# Minibinder variants against 3-oxoacyl-[acyl-carrier-protein] reductase

The target is 3-oxoacyl-[acyl-carrier-protein] reductase.

Target sequence: MVDLRNQIAIITGAGRGIGFATAKILGGYGATPIICDVLPESELSKTIDHLQSNGIDSFSYRVDVTNKEQIDKMVQDVLERWGHIDILVNNAGLTRDAALLRMKDEDWHLVLNVCLQGTYQCTKSVLKSMVKRRYGRIINISSVVGVIGNAGQVNYSSAKAAIIGFTKSLAREIASRGITVNAIAPGFFDTDMTRNLPEAIKEGWINQIPVGRLGQPEEIAEAVAFLSSQAAAYITGQTLHINGGMVMY

Starting binder sequence: GQQELVKSLIGAIPQFSFFNVMKAAAKFFYEERKDLVKSGKLSKKKAKKMFKQLYKDLQKEFAKKFGEDSRKRLFGEIKDYWKKVLKELLAQ

A model of the two together, with the target as the first chain:
């Protein structure tokens, strides 16, 4: 049984989607989710209201993960308020698709900065505290396209693949400090937008998936919760591929 | 309606890549109308107009979410695929 009572969890990109589902699931196991996102304050307030209406104590910060100063200020404030950070979920990301020959340098840099540099910066900012306490759980959200590629996404696929290497190297470096570092590589997931699409459109995506359906964000969130728990203490440096059997490693 | 479909397709980005979403949209249009075009219940002229309108509506909605510069680049890259699908539909 997963028990995250008294755990402080920073989740980036947590205002929507998989990040929000993660905040809700971790909070349901007793964690205090700290919502980190670039969404307007009005949207973050709605996210916090939803969590609080479900009995989940939570807090939000409007933080751009490409901005080191904003990250460090958030981490300092969390440490002042709660005294520790137990869980970091690096989920923030974005895409700027183009064929390589037409890809703008700015879009290459932007995607790498949000997905990869942001993971590096948030991790570095919390790591000293985790090392001092000799406890931590770092979960990095990669993607199936970081493993198998996707046309038009050289930047995004490169960043998501690099997160796997980052995960392995850091895990080796700090394993003796009571800290685990793992990645999750999600496949295709159902969202509010995909639920409204005709089944014929979704069929092309679903026929690549042996389970025969899109995943639910909660199915990623539950894996994050497990990797965040004490039961996962021997799991580090790993990438968990959650894709309904679409690819296997 | 078409406006709701367009919003849902664009909303599926970024989880599904731009290219996958646009190819799925073109294929969906083709499959829904190929038999109507073949039988003559939908004229080739009208089918062409409807297909071009869908392409136009997708561009407009995409630009709202991701910007005009991204729209120009990405729709320039999918244009040949969309032309191919239209050609196949009109060859019915």
């Amino acid at each position: 049984m997963v028990d995250l009572r008294n755990q402080i969890a920073i989740i980036t990109g947590a205002g929507r989607g998989i990040g929000f589902a993660t905040a809700k699931i971790l909070g349901g196991y007793g964690a205090t989710p700290i919502i980190c996102d670039v969404l307007p304050e009005s949207e973050l307030s709605k996210t916090i209201d939803h969590l609080q209406s479900n009995g989940i104590d939570s807090f939000s910060y409007r933080v751009d993960v490409t901005n080191k100063e904003q990250i460090d200020k958030m981490v300092q404030d969390v440490l002042e308020r709660w005294g520790h950070i137990d869980i970091l979920v690096n989920n923030a990301g974005l895409t700027r698709d183009a064929a390589l020959l037409r890809m703008k340098d700015e879009d290459w840099h932007l995607v790498l900065n949000v997905c990869l540099q942001g993971t590096y910066q948030c991790t570095k900012s919390v790591l000293k505290s985790m090392v001092k306490r000799r406890y931590g759980r770092i979960i990095n959200i990669s993607s199936v396209v970081g493993v198998i590629g996707n046309a038009g996404q050289v930047n995004y696929s490169s960043a998501k693949a690099a997160i796997i290497g980052f995960t392995k190297s850091l895990a080796r470096e700090i394993a003796s400090r009571g800290i685990t570092v793992n990645a999750i590589a999600p496949g295709f997931f159902d969202t509010d937008m995909t639920r409204n699409l005709p089944e014929a459109i979704k069929e092309g995506w679903i026929n690549q998936i042996p389970v025969g359906r899109l995943g639910q964000p909660e199915e990623i969130a539950e894996a994050v919760a497990f990797l965040s728990s004490q039961a996962a203490a021997y799991i580090t440096g790993q990438t968990l591929h959650i894709n309904g059997g679409m690819v296997m490693y | 309606g078409q406006q709701e479909l367009v919003k849902s397709l664009i909303g599926a980005i970024p989880q599904f890549s731009f290219f996958n979403v646009m190819k799925a949209a073109a294929k969906f249009f083709y499959e829904e109308r190929k038999d109507l075009v073949k039988s003559g219940k939908l004229s080739k002229k009208k089918a062409k107009k409807m297909f071009k309108q869908l392409y136009k509506d997708l561009q407009k909605e995409f630009a709202k979410k991701f910007g005009e510069d991204s729209r120009k680049r990405l729709f320039g890259e999918i244009k040949d695929y969309w032309k191919k699908v239209l050609k196949e539909l009109l060859a019915q």

All structures and outcomes here are computed rather than measured, and real binding may differ.

Step 1. Mutating binder glutamate 77 to aspartate leaves the prediction essentially unchanged. The binder cannot be placed reliably on the target with either residue at this helix 4 position, so there are no contacts to compare. The starting design remains the running best.

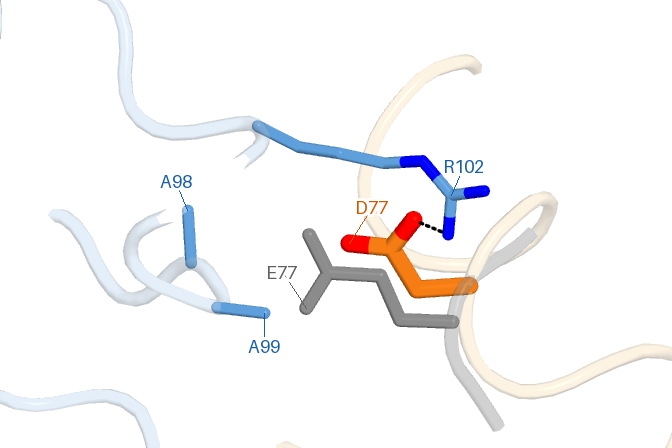
Glutamate 77 to aspartate, with the old side chain in gray, the new one in orange and target Ala98, Ala99 and Arg102 in blue. Throughout, dashed lines are the polar contacts of just the one model drawn; the discussion ignores those that don't recur across predictions.

Step 2. Changing phenylalanine 66 to tyrosine, in binder helix 3, gives a predicted gain. The previously uncertain binder now takes a defined position, with Tyr66 grazing target Thr95 and Arg96. The added hydroxyl may suit this polar stretch of loop, although such light contact does not fully explain the gain. Tyr66 is carried forward.

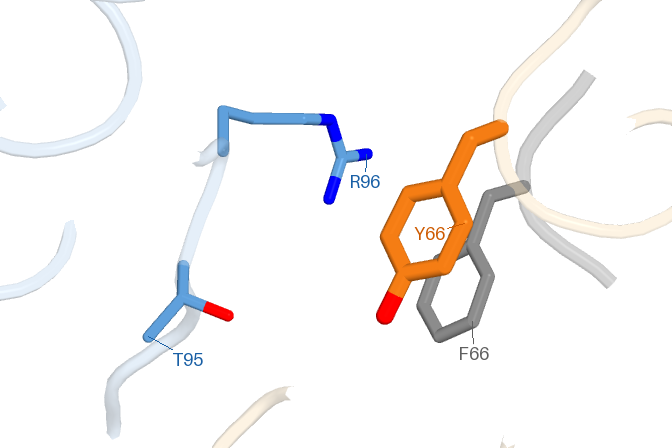
Phenylalanine 66 to tyrosine, with target Thr95 and Arg96.

Step 3. With the mutation of phenylalanine 28 to glutamine, in binder helix 2, the modelled interface deteriorates. Phe28 rests against target Pro198, Ala200 and Ile201, whereas the glutamine variant has no dependable placement. A polar amide is probably a poor substitute for a ring on this nonpolar patch, and Phe28 stays.

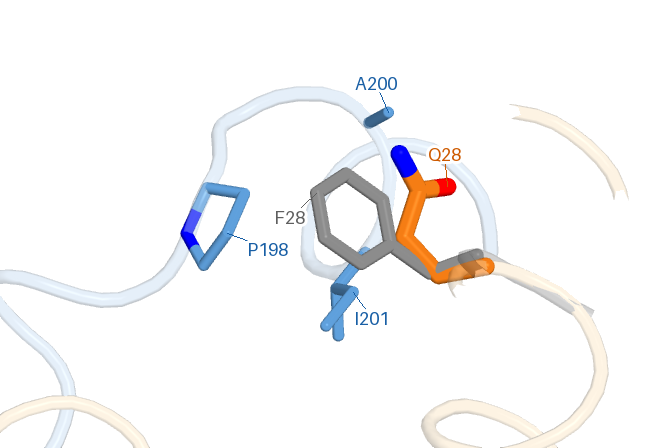
Phenylalanine 28 to glutamine, with target Pro198, Ala200 and Ile201.

Step 4. Mutating binder phenylalanine 28 to tyrosine is neutral in silico. Tyrosine covers the same three target residues, which suggests that the ring supplies the packing and the hydroxyl adds little. The running best keeps Phe28.

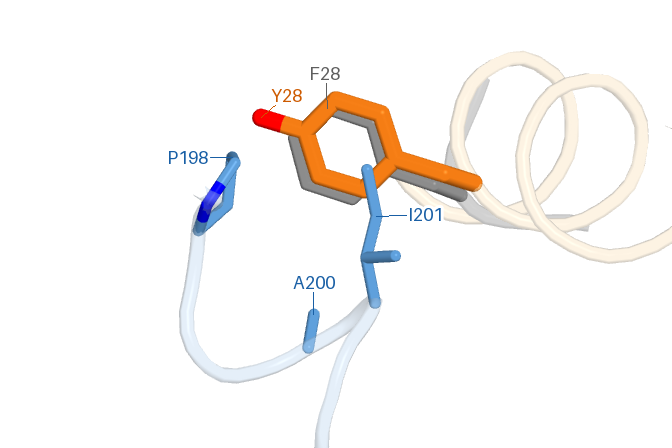
Phenylalanine 28 to tyrosine, with target Pro198, Ala200 and Ile201.

Step 5. Binder glutamate 77 to aspartate, now alongside Tyr66, makes no appreciable difference to the prediction. Glu77 lies against target Arg102, while Asp77 forms a salt bridge with it. The two interactions appear to be of similar worth here, and Glu77 remains.

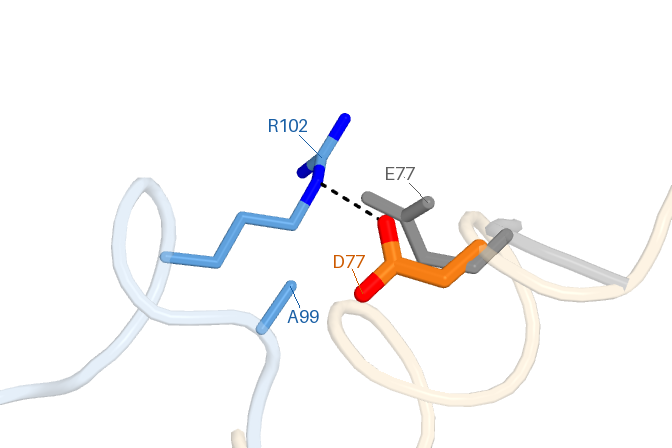
Glutamate 77 to aspartate, with target Ala99 and Arg102.

Step 6. On changing serine 17 to glycine, in a binder loop, the modelled interface improves. Ser17 sits against target Gln153, whereas Gly17 only brushes target Asp97, Asn150 and Gln153. The neighbouring binder Phe16, however, gains a backbone hydrogen bond to Asn150. Glycine's flexibility may let the main chain settle into this bond, and Gly17 joins the running best.

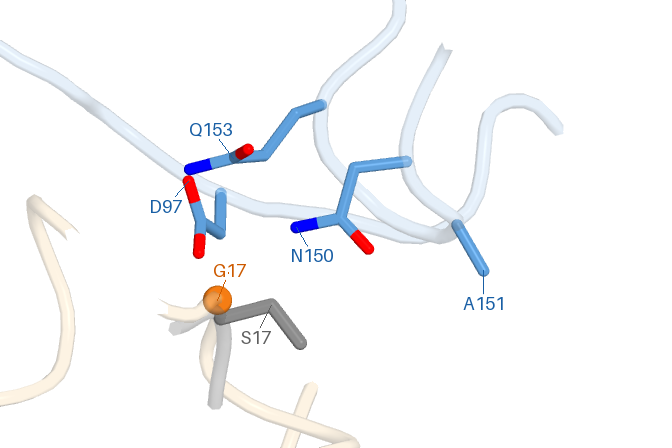
Serine 17 to glycine, with target Asp97, Asn150, Ala151 and Gln153.

Step 7. Phenylalanine 16 to isoleucine, in binder helix 1, is expected to hurt. Isoleucine preserves the backbone hydrogen bond to target Asn150 and the packing against Phe188 and Trp205, but loses contact with Thr194. Binder Ala24 also replaces Val21 against target Trp205. The smaller, branched side chain probably fills this site less well, and Phe16 is retained.

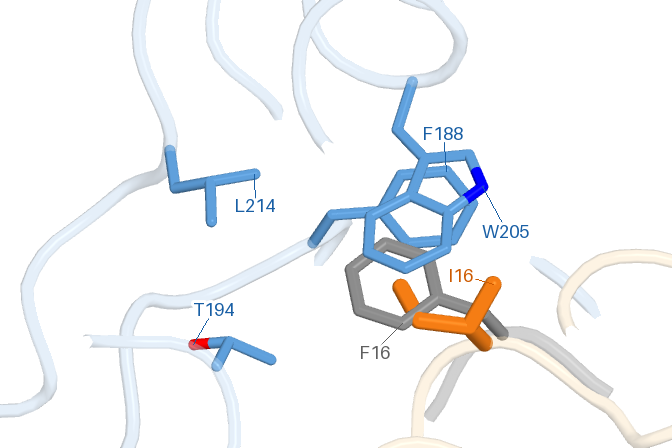
Phenylalanine 16 to isoleucine, with target Phe188, Thr194, Trp205 and Leu214.

Step 8. Glutamate 77 to aspartate, in a binder carrying both Tyr66 and Gly17, outperforms the running best in silico. Both acids lie against target Arg102 and form a salt bridge with it, so the contacts do not explain the difference. Since this mutation is neutral in steps 1 and 5, its value seems to depend on the rest of the binder. Asp77 is adopted.

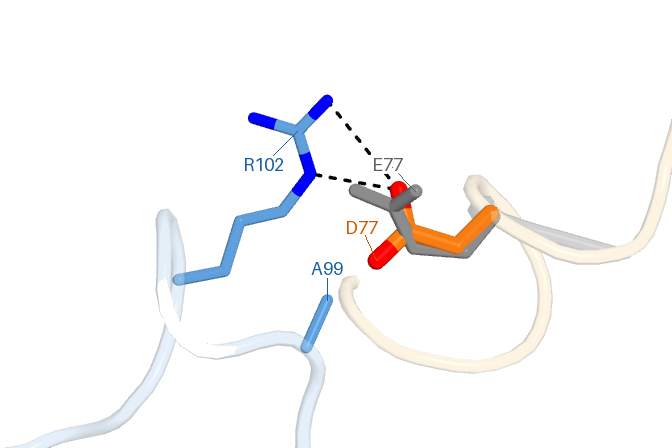
Glutamate 77 to aspartate, with target Ala99 and Arg102.

Step 9. Mutating leucine 74 to lysine, in binder helix 4, brings a large predicted loss. Lysine keeps leucine's packing against target Asp97 and Ala98 and adds a hydrogen bond to the Asp97 backbone, while binder Phe16 gains contact with target Leu214. These contacts do not account for the loss, though confining a long, positively charged side chain here may be costly. The mutation is dropped.

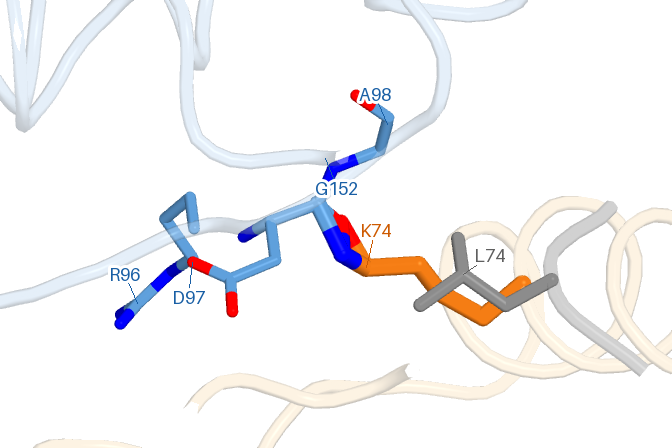
Leucine 74 to lysine, with target Arg96, Asp97, Ala98 and Gly152.

Step 10. Leucine 5 to isoleucine, in binder helix 1, is expected neither to help nor to hurt. Both isomers meet target Pro198, suggesting that this nonpolar contact tolerates different branching. Leu5 stays.

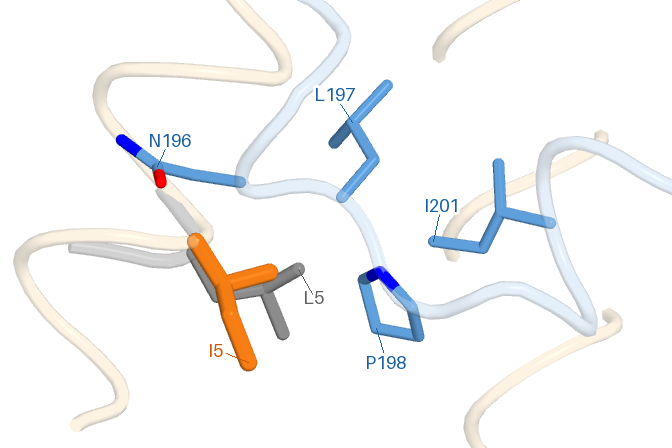
Leucine 5 to isoleucine, with target Asn196, Leu197, Pro198 and Ile201.

Step 11. Changing binder leucine 74 to asparagine yields a predicted gain. Asparagine gives up the packing against target Asp97 and Ala98 and instead makes a hydrogen bond to the Asp97 backbone. Lysine makes such a bond too, so the benefit plausibly comes from supplying it with a short, uncharged side chain. Asn74 enters the running best.

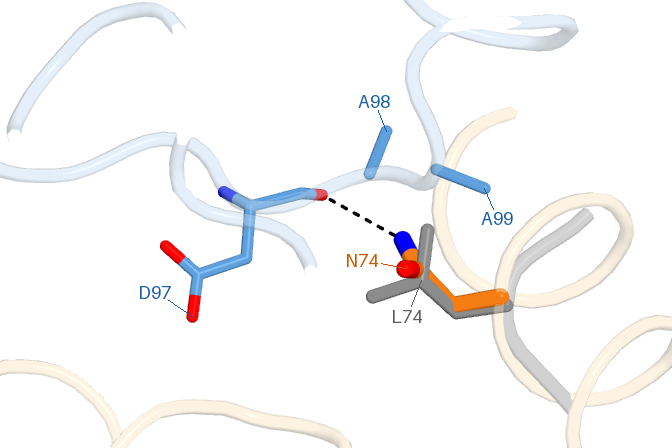
Leucine 74 to asparagine, with target Asp97, Ala98 and Ala99.

Step 12. With glutamine 15 to phenylalanine, in binder helix 1, the modelled interface deteriorates sharply. Gln15 nestles against target Phe188 and Phe189 and hydrogen bonds to the Phe189 backbone. Phenylalanine loses all of this and meets target Thr191 instead, while binder Phe16 picks up target Leu214. Despite its aromatic residues, this site appears to need a slender side chain that can bond to the main chain. Gln15 is kept.

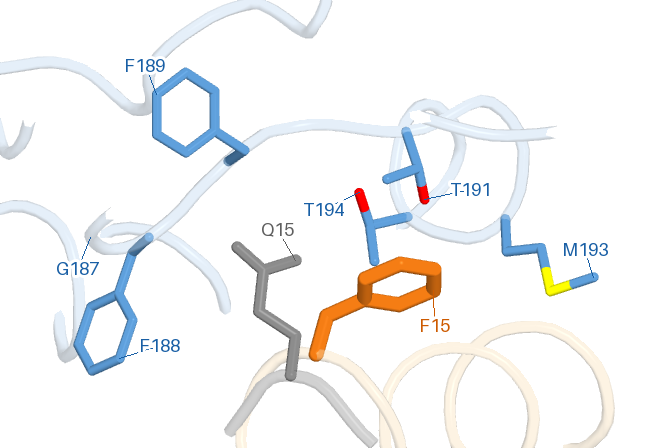
Glutamine 15 to phenylalanine, with target residues including Phe188, Phe189 and Thr191.

Step 13. The binder mutation aspartate 77 to tyrosine underperforms in silico. Tyrosine still contacts target Arg102 and also reaches Ala99, but the salt bridge disappears. The extra packing apparently does not make up for the lost charge pair, so Asp77 remains.

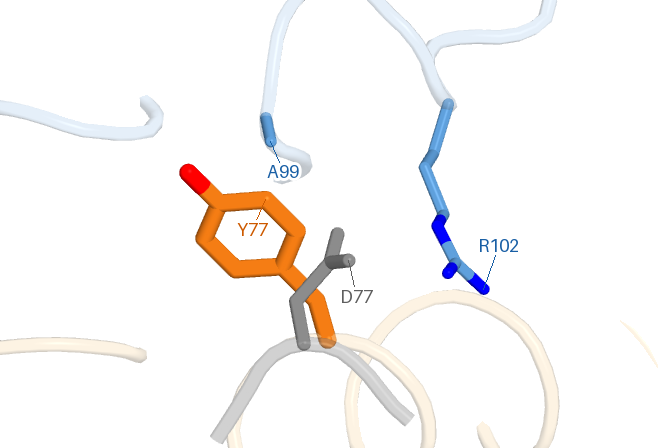
Aspartate 77 to tyrosine, with target Ala99 and Arg102.

Step 14. Proline 14 to leucine, in binder helix 1, produces a predicted loss. Pro14 makes a backbone hydrogen bond to target Gln153, whereas Leu14 lacks that bond and only skims target Thr95. Proline's rigid ring may hold the main chain in the shape the bond requires. Pro14 is retained.

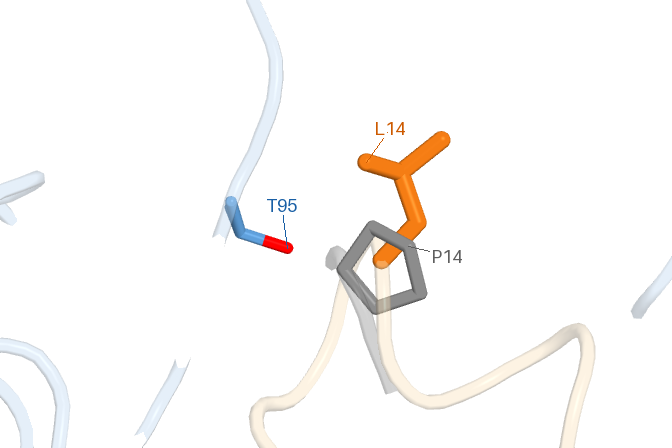
Proline 14 to leucine, with target Thr95.

The overall best is the design from step 11, which far outperforms the start in silico. It combines serine 17 to glycine, phenylalanine 66 to tyrosine, leucine 74 to asparagine and glutamate 77 to aspartate, and its interface is predicted with confidence.

Final binder sequence: GQQELVKSLIGAIPQFGFFNVMKAAAKFFYEERKDLVKSGKLSKKKAKKMFKQLYKDLQKEFAKKYGEDSRKRNFGDIKDYWKKVLKELLAQ

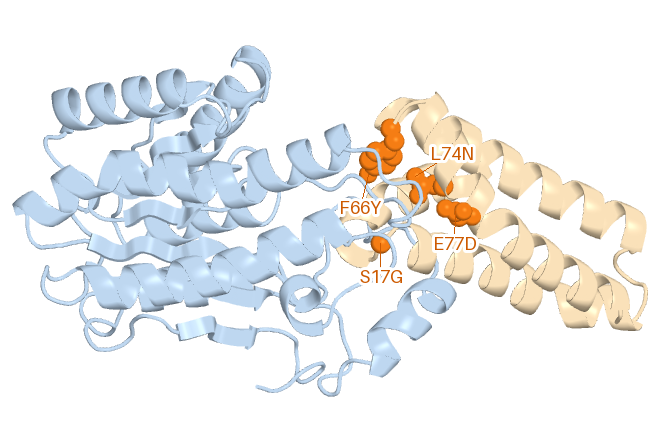
The final complex, with the target in pale blue, the binder in pale orange and side chains that differ from the start as orange spheres.

On the target's nonpolar surface, the predictions favor aromatic rings at two binder positions: phenylalanine at 16, against target Phe188, Thr194 and Trp205, and phenylalanine or tyrosine at 28, against target Pro198, Ala200 and Ile201. Leucine and isoleucine serve about equally at binder position 5. Along the target's loops, they favor hydrogen bonds from binder Pro14 to Gln153, Gln15 to Phe189, Phe16 to Asn150 and Asn74 to Asp97, with a flexible glycine at 17. They also favor binder Tyr66 beside target Arg96 and an acid at 77, preferably aspartate, paired with target Arg102. Binder Asp69 and Arg73 add modelled salt bridges to target Lys104 and Asp107, respectively, although no step tests them. The binder substitutions expected to hurt are leucine at 14, isoleucine at 16, glutamine at 28, tyrosine at 77 and, above all, phenylalanine at 15 and lysine at 74.